Design review of a minibinder against NinB

A histidine stood out at this site on the Enterobacterales recombination protein NinB, offering both a ring to pack against and nitrogens for hydrogen bonding. The site also held tryptophans, tyrosines and a positively charged patch. All structures and changes in binding described here were computed, and none was measured.

Target sequence: MGQQLSEVLQSGDCYRLKIEPWRERRSLSQNSLSHMWYGEISRYLIKRGKDFATPKWVKDALKHTYLGYETTERVDVITGEKTTVQILRQTSKLDTGGMHNYLSKVEGWAQNIGCLLTIPEHSEYRELQRKQEQ

Starting minibinder, 72 residues: SEIEEKLERFAKLVRSSGSLSIDTLIDFMAELFALMEILEKNPDSEESRKELKLARKLLREVAKILNKSSSS

Predicted complex (target, then binder):
């Protein structure tokens, strides 16, 4: 363990020695990219007169459309009766491949409405695209 | 119900023409989502669950139309 390893971060983040494939420190994660895209789509839609299209609205609408629902059990708080209901899936429960598929659908949707999304060259999404193209 | 009738009218419009504008489709998504939020606040009734299922199906249909209208 070298003494220089504690120099990795400043401003309150802690880093320890990590033994993993090296990446640029600011490679954009799938989650961070998704939030960037919701903002870009929101701005585009608002310019087209869709004042309702906040980033939150965009996020929720696209999750309802492409992420889908999972079945779960719900208990009626009044009767105690158990029912099966469908709950909107959370992106936090997706693995890398599942999140990539979701982001690919979001990109396609944005393209179809004429919104040009930013795809940073140093992002996990772009790395996965290159792998699929091969 | 009134919500079900509105959903059926949306279904007719979405399915009756392949020429709906992108703006119209986005407005349908917004109205569908607003209806779904109302229905999700009262999920205990059988009618609300049925209407939610219909709304979710329509949302997927609108998404398919948008994907097929892509520039290739």
């Amino acid at each position: 363990m070298g003494q220089q390893l504690s120099e990795v971060l400043q401003s309150g983040d802690c880093y320890r020695l990590k033994i993993e494939p090296w990446r640029e420190r600011r490679s954009l994660s799938q989650n961070s990219l998704s939030h960037m895209w919701y903002g870009e789509i929101s701005r585009y839609l608002i310019k087209r007169g869709k004042d309702f299209a906040t980033p939150k609205w965009v996020k929720d609408a696209l999750k309802h459309t492409y992420l889908g629902y999972e079945t779960t059990e719900r208990v009626d708080v009044i009767t105690g009766e158990k029912t099966t209901v469908q709950i909107l899936r959370q992106t936090s429960k997706l693995d890398t491949g599942g999140m990539h598929n979701y982001l690919s659908k979001v990109e396609g949707w944005a393209q179809n409405i004429g919104c040009l999304l930013t795809i940073p060259e140093h992002s996990e999404y772009r790395e996965l695209q290159r792998k699929q193209e091969q | 119900s009134e919500i079900e009738e509105k959903l059926e009218r949306f279904a007719k419009l979405v399915r009756s023409s392949g020429s709906l504008s992108i703006d119209t489709l986005i407005d349908f998504m917004a109205e569908l989502f607003a209806l779904m939020e109302i229905l999700e606040k009262n999920p205990d009734s059988e009618e609300s669950r049925k209407e939610l299922k219909l709304a979710r199906k329509l949302l997927r249909e609108v998404a398919k139309i948008l994907n097929k209208s892509s520039s290739s």

The binder's second and third helices met that histidine, the target's His64, and covered the hydrophobic surface around the target's Trp57 and Trp109. Binder Asp23 and Asp27 faced the patch formed by the target's Arg48 and Lys50. Every swap was made in the binder, and each candidate was compared with the working design, the best one up to that point.

Candidate 1. With Arg56 to Leu and Ala63 to Arg, predicted binding went down. Both sat in helix 3, where Arg56 had hydrogen-bonded to the target's Tyr69 and Ala63 had rested against its Tyr66. The candidate could not be placed reliably, so a lost hydrogen bond and crowding by the new arginine were only possible causes. The starting design was retained.

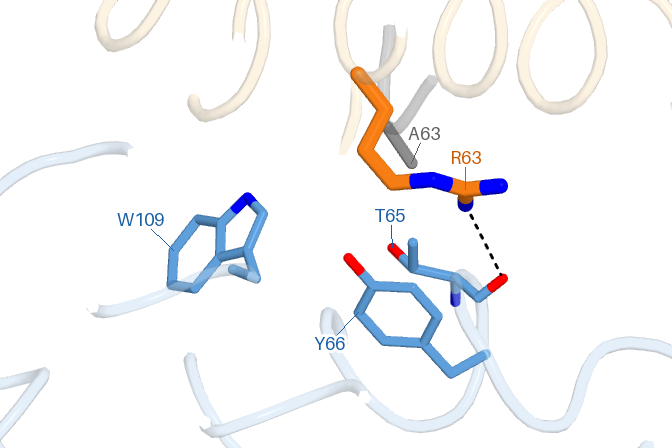
Ala63 to Arg is shown with the old side chain in gray, the new one in orange, and the target's Thr65, Tyr66 and Trp109 in blue. Each close-up shows one of several predicted models, with close polar atoms joined by dashes; a bond that most other predictions lack is treated as absent in the text.

Candidate 2. Relative to the working design, Ile26 to Met with Leu59 to Asp was predicted to bind worse. Ile26 in helix 2 had touched the target's Leu45, Lys50 and Ile113, while Leu59 in helix 3 had covered its His64 and Thr65. No dependable complex emerged. Burying a charge at 59 was a plausible cost, but the methionine's effect could not be separated from it.

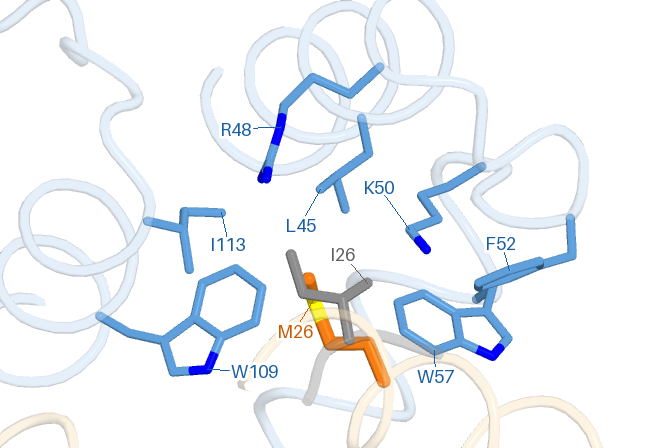
Ile26 to Met is shown with target residues including Leu45, Lys50 and Ile113.

Candidate 3. Adding Phe33 to Met and Leu59 to Ile was expected to make binding much tighter. Met33 in helix 2 kept the phenylalanine's target partners, Trp57, Asp60, Ala61 and His64, and Ile59 stayed on the target's His64 and Thr65. Binder Ile26 traded the target's Ile113 for Trp109, and binder Ala30 left the target's Trp57. A flexible methionine and a differently branched side chain may have fitted the same surface better, though neither was tested alone. This became the working design.

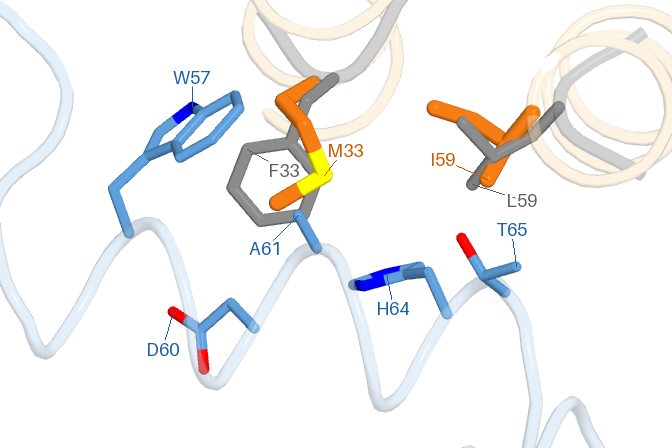
Phe33 to Met and Leu59 to Ile are shown with the target's Trp57, Asp60, Ala61, His64 and Thr65.

Candidate 4. My read on Ile26 to Leu, Asp27 to Tyr, Glu40 to Lys and Asn67 to Ala was a large loss in predicted affinity. Leu26 only grazed the hydrophobic surface, Tyr27 gave up the salt bridge to the target's Lys50, and Lys40 lost a hydrogen bond to its Tyr69. Position 67 remained in faint contact. Binder Asp23 also parted from the target's Arg48, and binder Met29 and Leu66 from its Trp109, suggesting that both charge pairing and packing suffered.

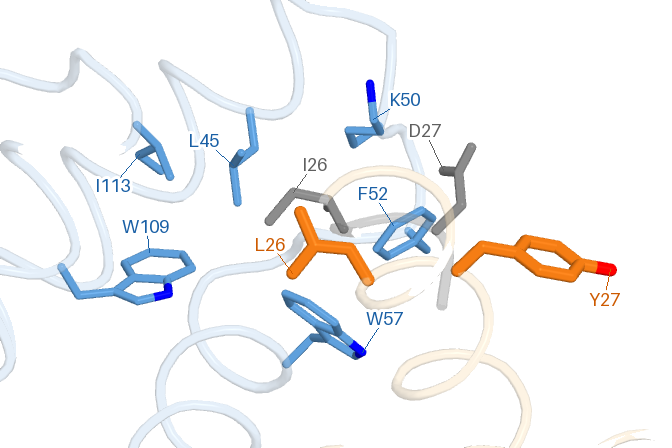
Ile26 to Leu and Asp27 to Tyr are shown with target residues including Leu45, Lys50, Phe52 and Trp109.

Candidate 5. With Lys53 to Gln and Asn67 to Ala, both in helix 3, computed binding fell sharply. Position 53 had no lasting target contact either way. Asn67 had brushed the target's Asn112, and Ala67 made a backbone hydrogen bond to it. Despite some new packing elsewhere, binder Ile26 and Met29 left the target's Trp109 and binder Ile59 left its His64, which may have been the greater cost.

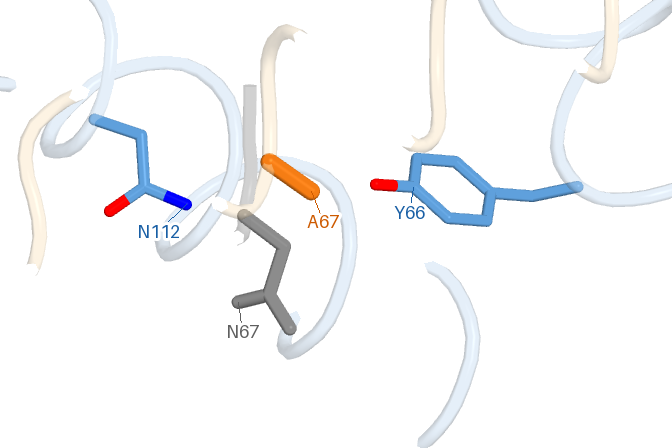
Asn67 to Ala is shown with the target's Tyr66 and Asn112.

Candidate 6. Against the working design, Ala30 to Asn with Asn67 to Leu was modelled as binding worse. Asn30 kept the target's Phe52 and added packing and a hydrogen bond to its Trp57, while Leu67 engaged its Tyr66 and Asn112. However, binder Met29, Glu40 and Leu66 lost the target's Trp109, Tyr69 and Ile113, respectively. The local gains apparently did not cover those losses.

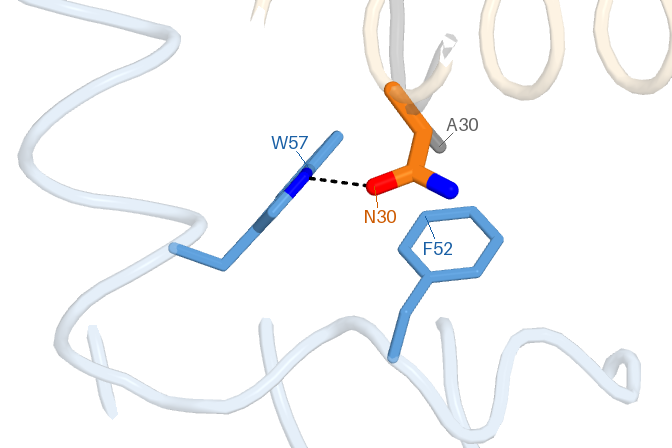
Ala30 to Asn is shown with the target's Phe52 and Trp57.

Candidate 7. Introducing Ile26 to Thr, Glu40 to Arg, Arg56 to Glu and Leu66 to Phe was expected to make binding much weaker. The smaller, polar Thr26 no longer reached the target's Leu45 or Trp109, and binder Met29 also lost that tryptophan. Arg40 and Glu56 still met the target's Tyr69, and Phe66 kept the leucine's partners. Thinner hydrophobic cover around position 26 was therefore a likely contributor.

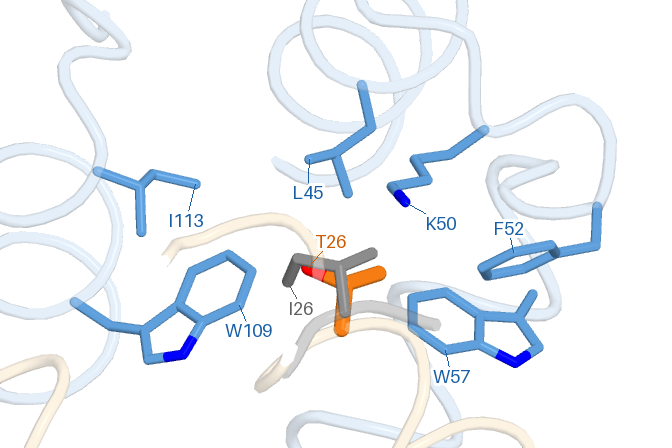
Ile26 to Thr is shown with target residues including Leu45, Lys50, Phe52 and Trp109.

Candidate 8. I read Met36 to Ser with Asn67 to Gln as a large loss in computed affinity. Met36 in helix 2 had lain against the target's His64, which the short serine did not reach. Gln67 gained contacts with the target's Tyr66 and Asn112, but binder Ile26 and Met29 came off its Trp109, and binder Leu66 off its Ile113. Lost nonpolar packing again seemed to outweigh the additions.

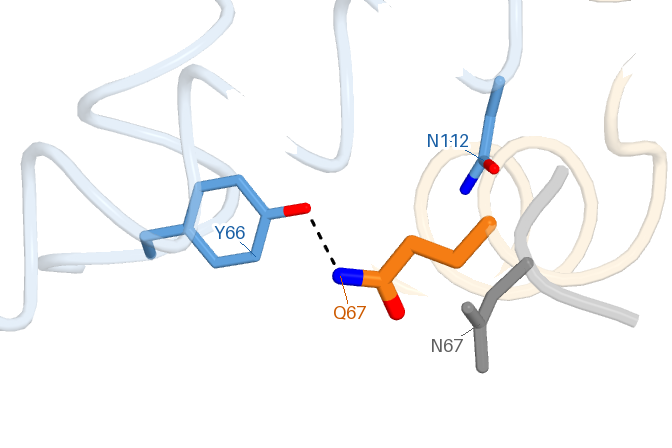
Asn67 to Gln is shown with the target's Tyr66 and Asn112.

Candidate 9. With Ile22 to Thr and Glu40 to Asp, at opposite ends of helix 2, predicted binding dropped. Thr22 still touched the target's Ile113, but the shorter Asp40 lost the hydrogen bond to its Tyr69. Binder Ile26 shifted from the target's Lys50 and Trp109 to Ile113, and binder Asp23 lost its salt bridge to that lysine. The helix may have settled less favorably.

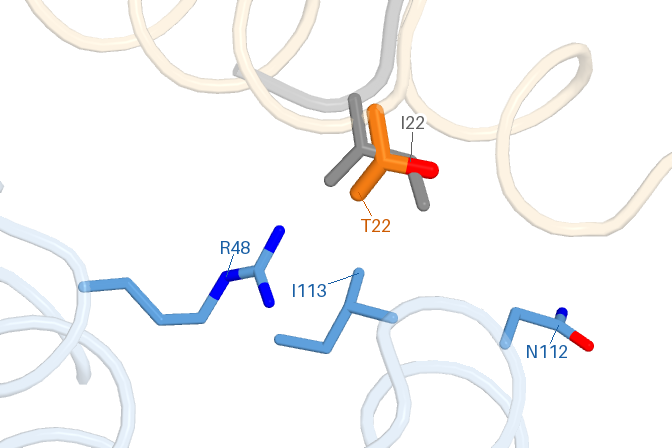
Ile22 to Thr is shown with the target's Arg48, Asn112 and Ile113.

Candidate 10. Relative to the working design, the combination of Ile22 to Ala, Ile26 to Phe, Met33 to Arg and Ile59 to Ser was predicted to bind far worse. The original side chains had spanned the target from Ile113 through Trp109 and Trp57 to His64. No trustworthy arrangement was found, perhaps because size or polarity had changed at so many packing positions together.

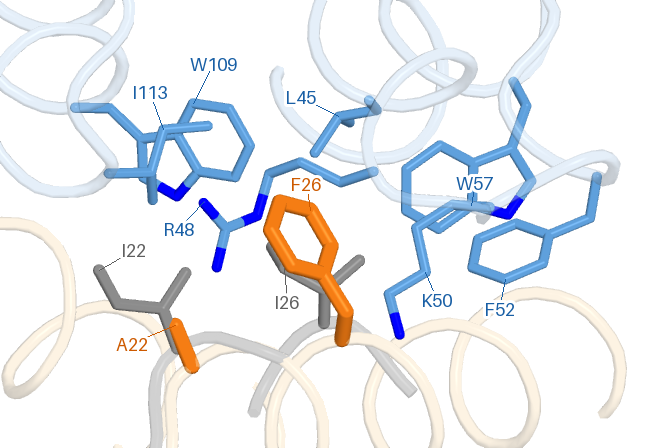
Ile26 to Phe and Ile22 to Ala are laid onto the earlier design's pose, with target residues including Leu45, Phe52, Trp109 and Ile113.

Candidate 11. Adding Lys6 to Arg and Pro43 to Met was expected to make binding tighter. Neither position, one in helix 1 and the other in the loop after helix 2, held a target contact before or after. Binder Glu40 lost its hydrogen bond to the target's Tyr69, so the contacts did not explain the gain. Both swaps joined the working design.

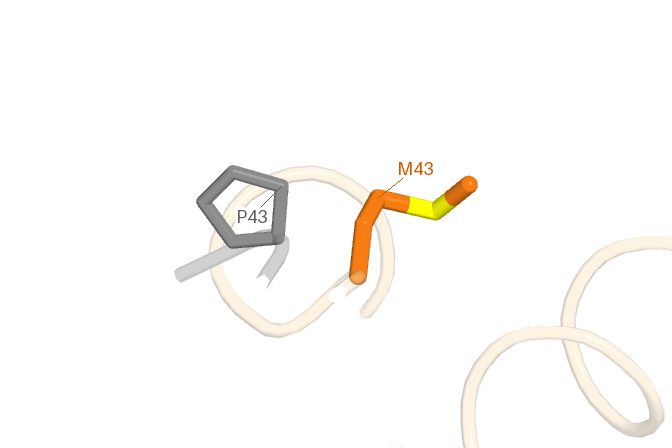
Pro43 to Met is shown, with no target residue near enough to draw.

Candidate 12. My read on Asp23 to Ser, Ala30 to Val, Ile59 to Tyr and Ser70 to Gly was a steep loss in predicted affinity. On the target, Asp23 had paired with Arg48 and Lys50, Ala30 had met Phe52 and Trp57, Ile59 had covered His64, and Ser70 had hydrogen-bonded to Asn112. The new complex was too uncertain to inspect. Removing polar anchors while enlarging packed side chains could have prevented a close fit.

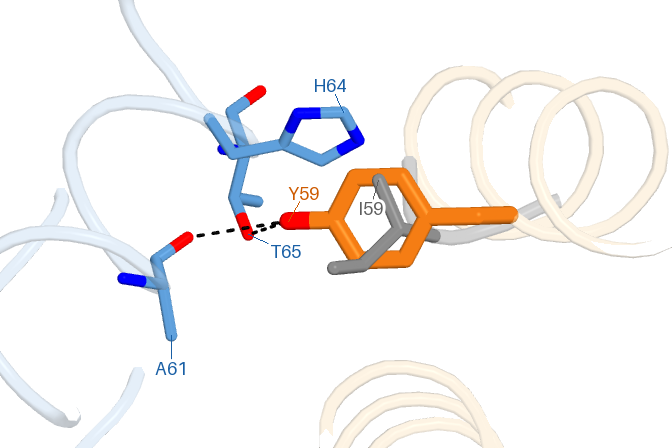
Ile59 to Tyr is shown with the target's Ala61, His64 and Thr65.

Candidate 13. With Ala30 to Val, Met33 to Leu, Ile59 to Lys and Ser70 to Ala, modelled binding went far down. These swaps put branched side chains where the binder had met the target's Trp57, added a charge where it had met His64, and removed the hydroxyl beside Asn112. Any of them could have contributed, since the binder had no reliable placement to examine.

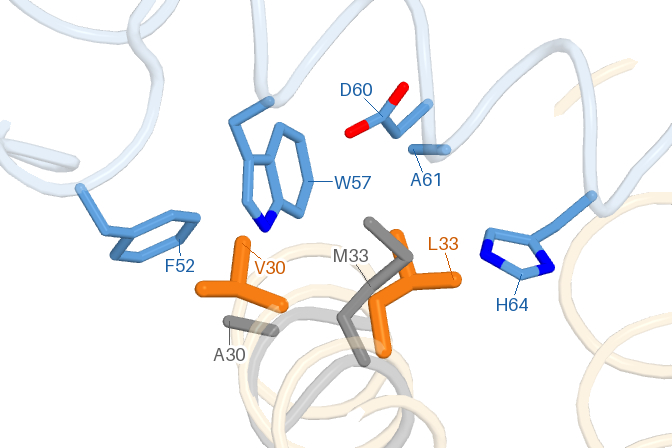
Met33 to Leu and Ala30 to Val are laid onto the earlier design's pose, with the target's Phe52, Trp57, Asp60, Ala61 and His64.

Candidate 14. Compared with the working design, Ile59 to Val with Arg60 to Glu was predicted to bind much worse. Val59 still met the target's His64, but Glu60 lost the arginine's packing against its Thr65. Although helix 3 gained other contacts, binder Ile26 left the target's Leu45 and Trp109, and binder Met29 left the same tryptophan. Shortening side chains on one helix may have unseated the other.

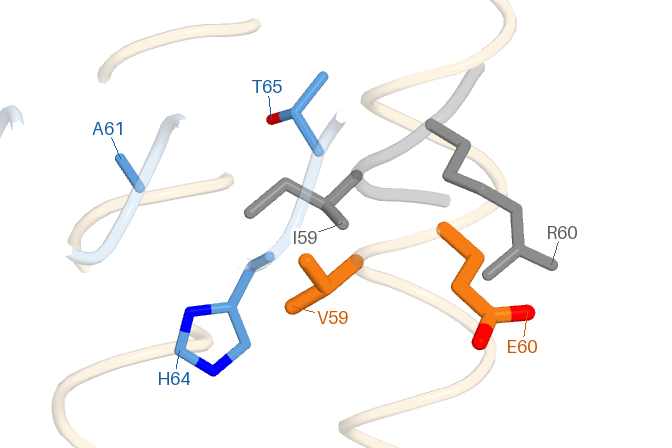
Ile59 to Val and Arg60 to Glu are shown with the target's Ala61, His64 and Thr65.

Candidate 15. Introducing Arg56 to Lys and Ile59 to Val was expected to weaken binding greatly. Lys56 preserved the contacts with the target's Tyr69 and Gln86, whereas Val59 only skimmed its His64 and Thr65. Binder Ile26, Met29 and Arg60 lost the target's Leu45, Trp109 and Thr65, respectively. Valine had now appeared in two large losses, suggesting that isoleucine's extra carbon mattered, though that swap was never made alone.

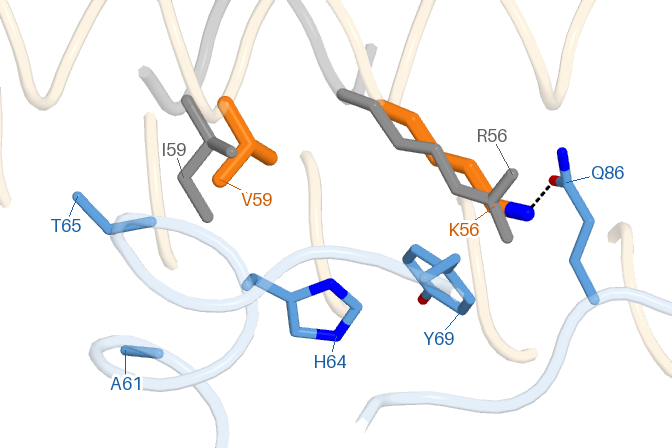
Arg56 to Lys and Ile59 to Val are shown with the target's Ala61, His64, Thr65, Tyr69 and Gln86.

Candidate 16. I read Val14 to Leu, Arg60 to Gln, Ala63 to Pro and Ser69 to Val as a gain in predicted affinity. Gln60 stayed against the target's Thr65 and added a hydrogen bond to the backbone of its His64. Pro63 rested on the target's Thr65 and Tyr66, which alanine had only brushed. Positions 14 and 69 made no steady contact before or after. Proline usually strains a helix, but its ring may have filled useful space here, although no single swap could be credited. All four were kept.

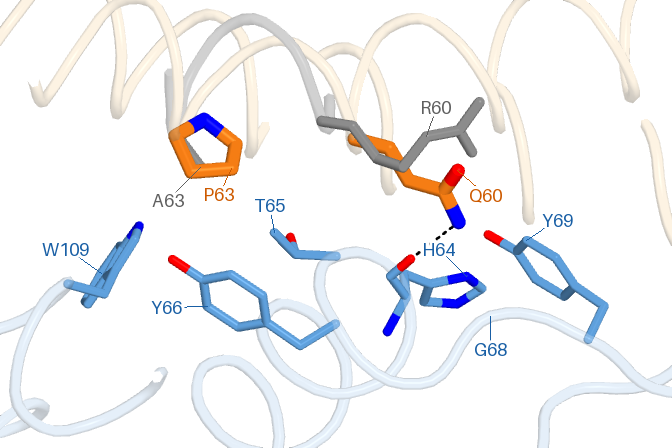
Arg60 to Gln and Ala63 to Pro are shown with target residues including His64, Thr65 and Tyr66.

Candidate 16 was the best design overall and was predicted to bind far better than the start. It carried its own swaps together with those of candidates 3 and 11.

Final sequence: SEIEERLERFAKLLRSSGSLSIDTLIDFMAELMALMEILEKNMDSEESRKELKLARKLIQEVPKILNKVSSS

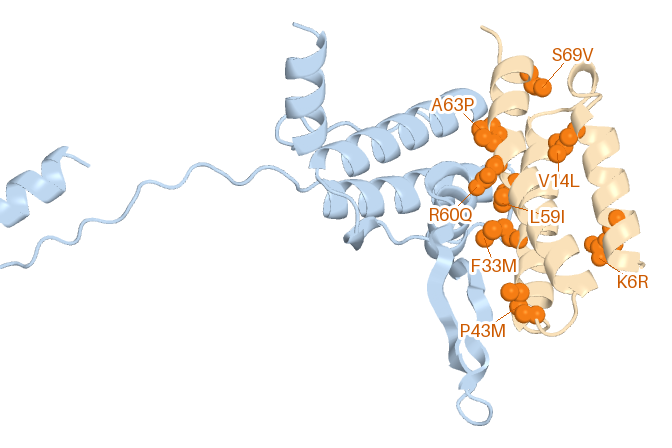
The whole final complex is shown with the target in pale blue, the binder in pale orange, and side chains that differ from the start as orange spheres.

The predictions favored a closely fitted nonpolar face on the binder's helix 2. Ile22 met the target's Ile113, Ile26 and Met29 covered its Trp109, a small Ala30 met its Phe52, and Met33 and Met36 lay against its His64. Acidic side chains at binder positions 23 and 27 complemented the target's Arg48 and Lys50. On helix 3, the favored design placed Ile59 against the target's His64, Pro63 against its Thr65 and Tyr66, and Leu66 against its Trp109 and Ile113. Binder Arg56 lay along the target's Tyr69, while binder Gln60 and Ser70 supplied hydrogen bonds.

The predictions disfavored candidates that replaced binder Ile26 or Asn67, removed the acids at 23 or 27, enlarged position 30, or made position 59 smaller, charged or aromatic. Those swaps always came with others, so each warning remained an inference. The most consistent sign was at the target's Trp109: every losing candidate with an interpretable complex gave up some packing there, whatever contacts it gained elsewhere.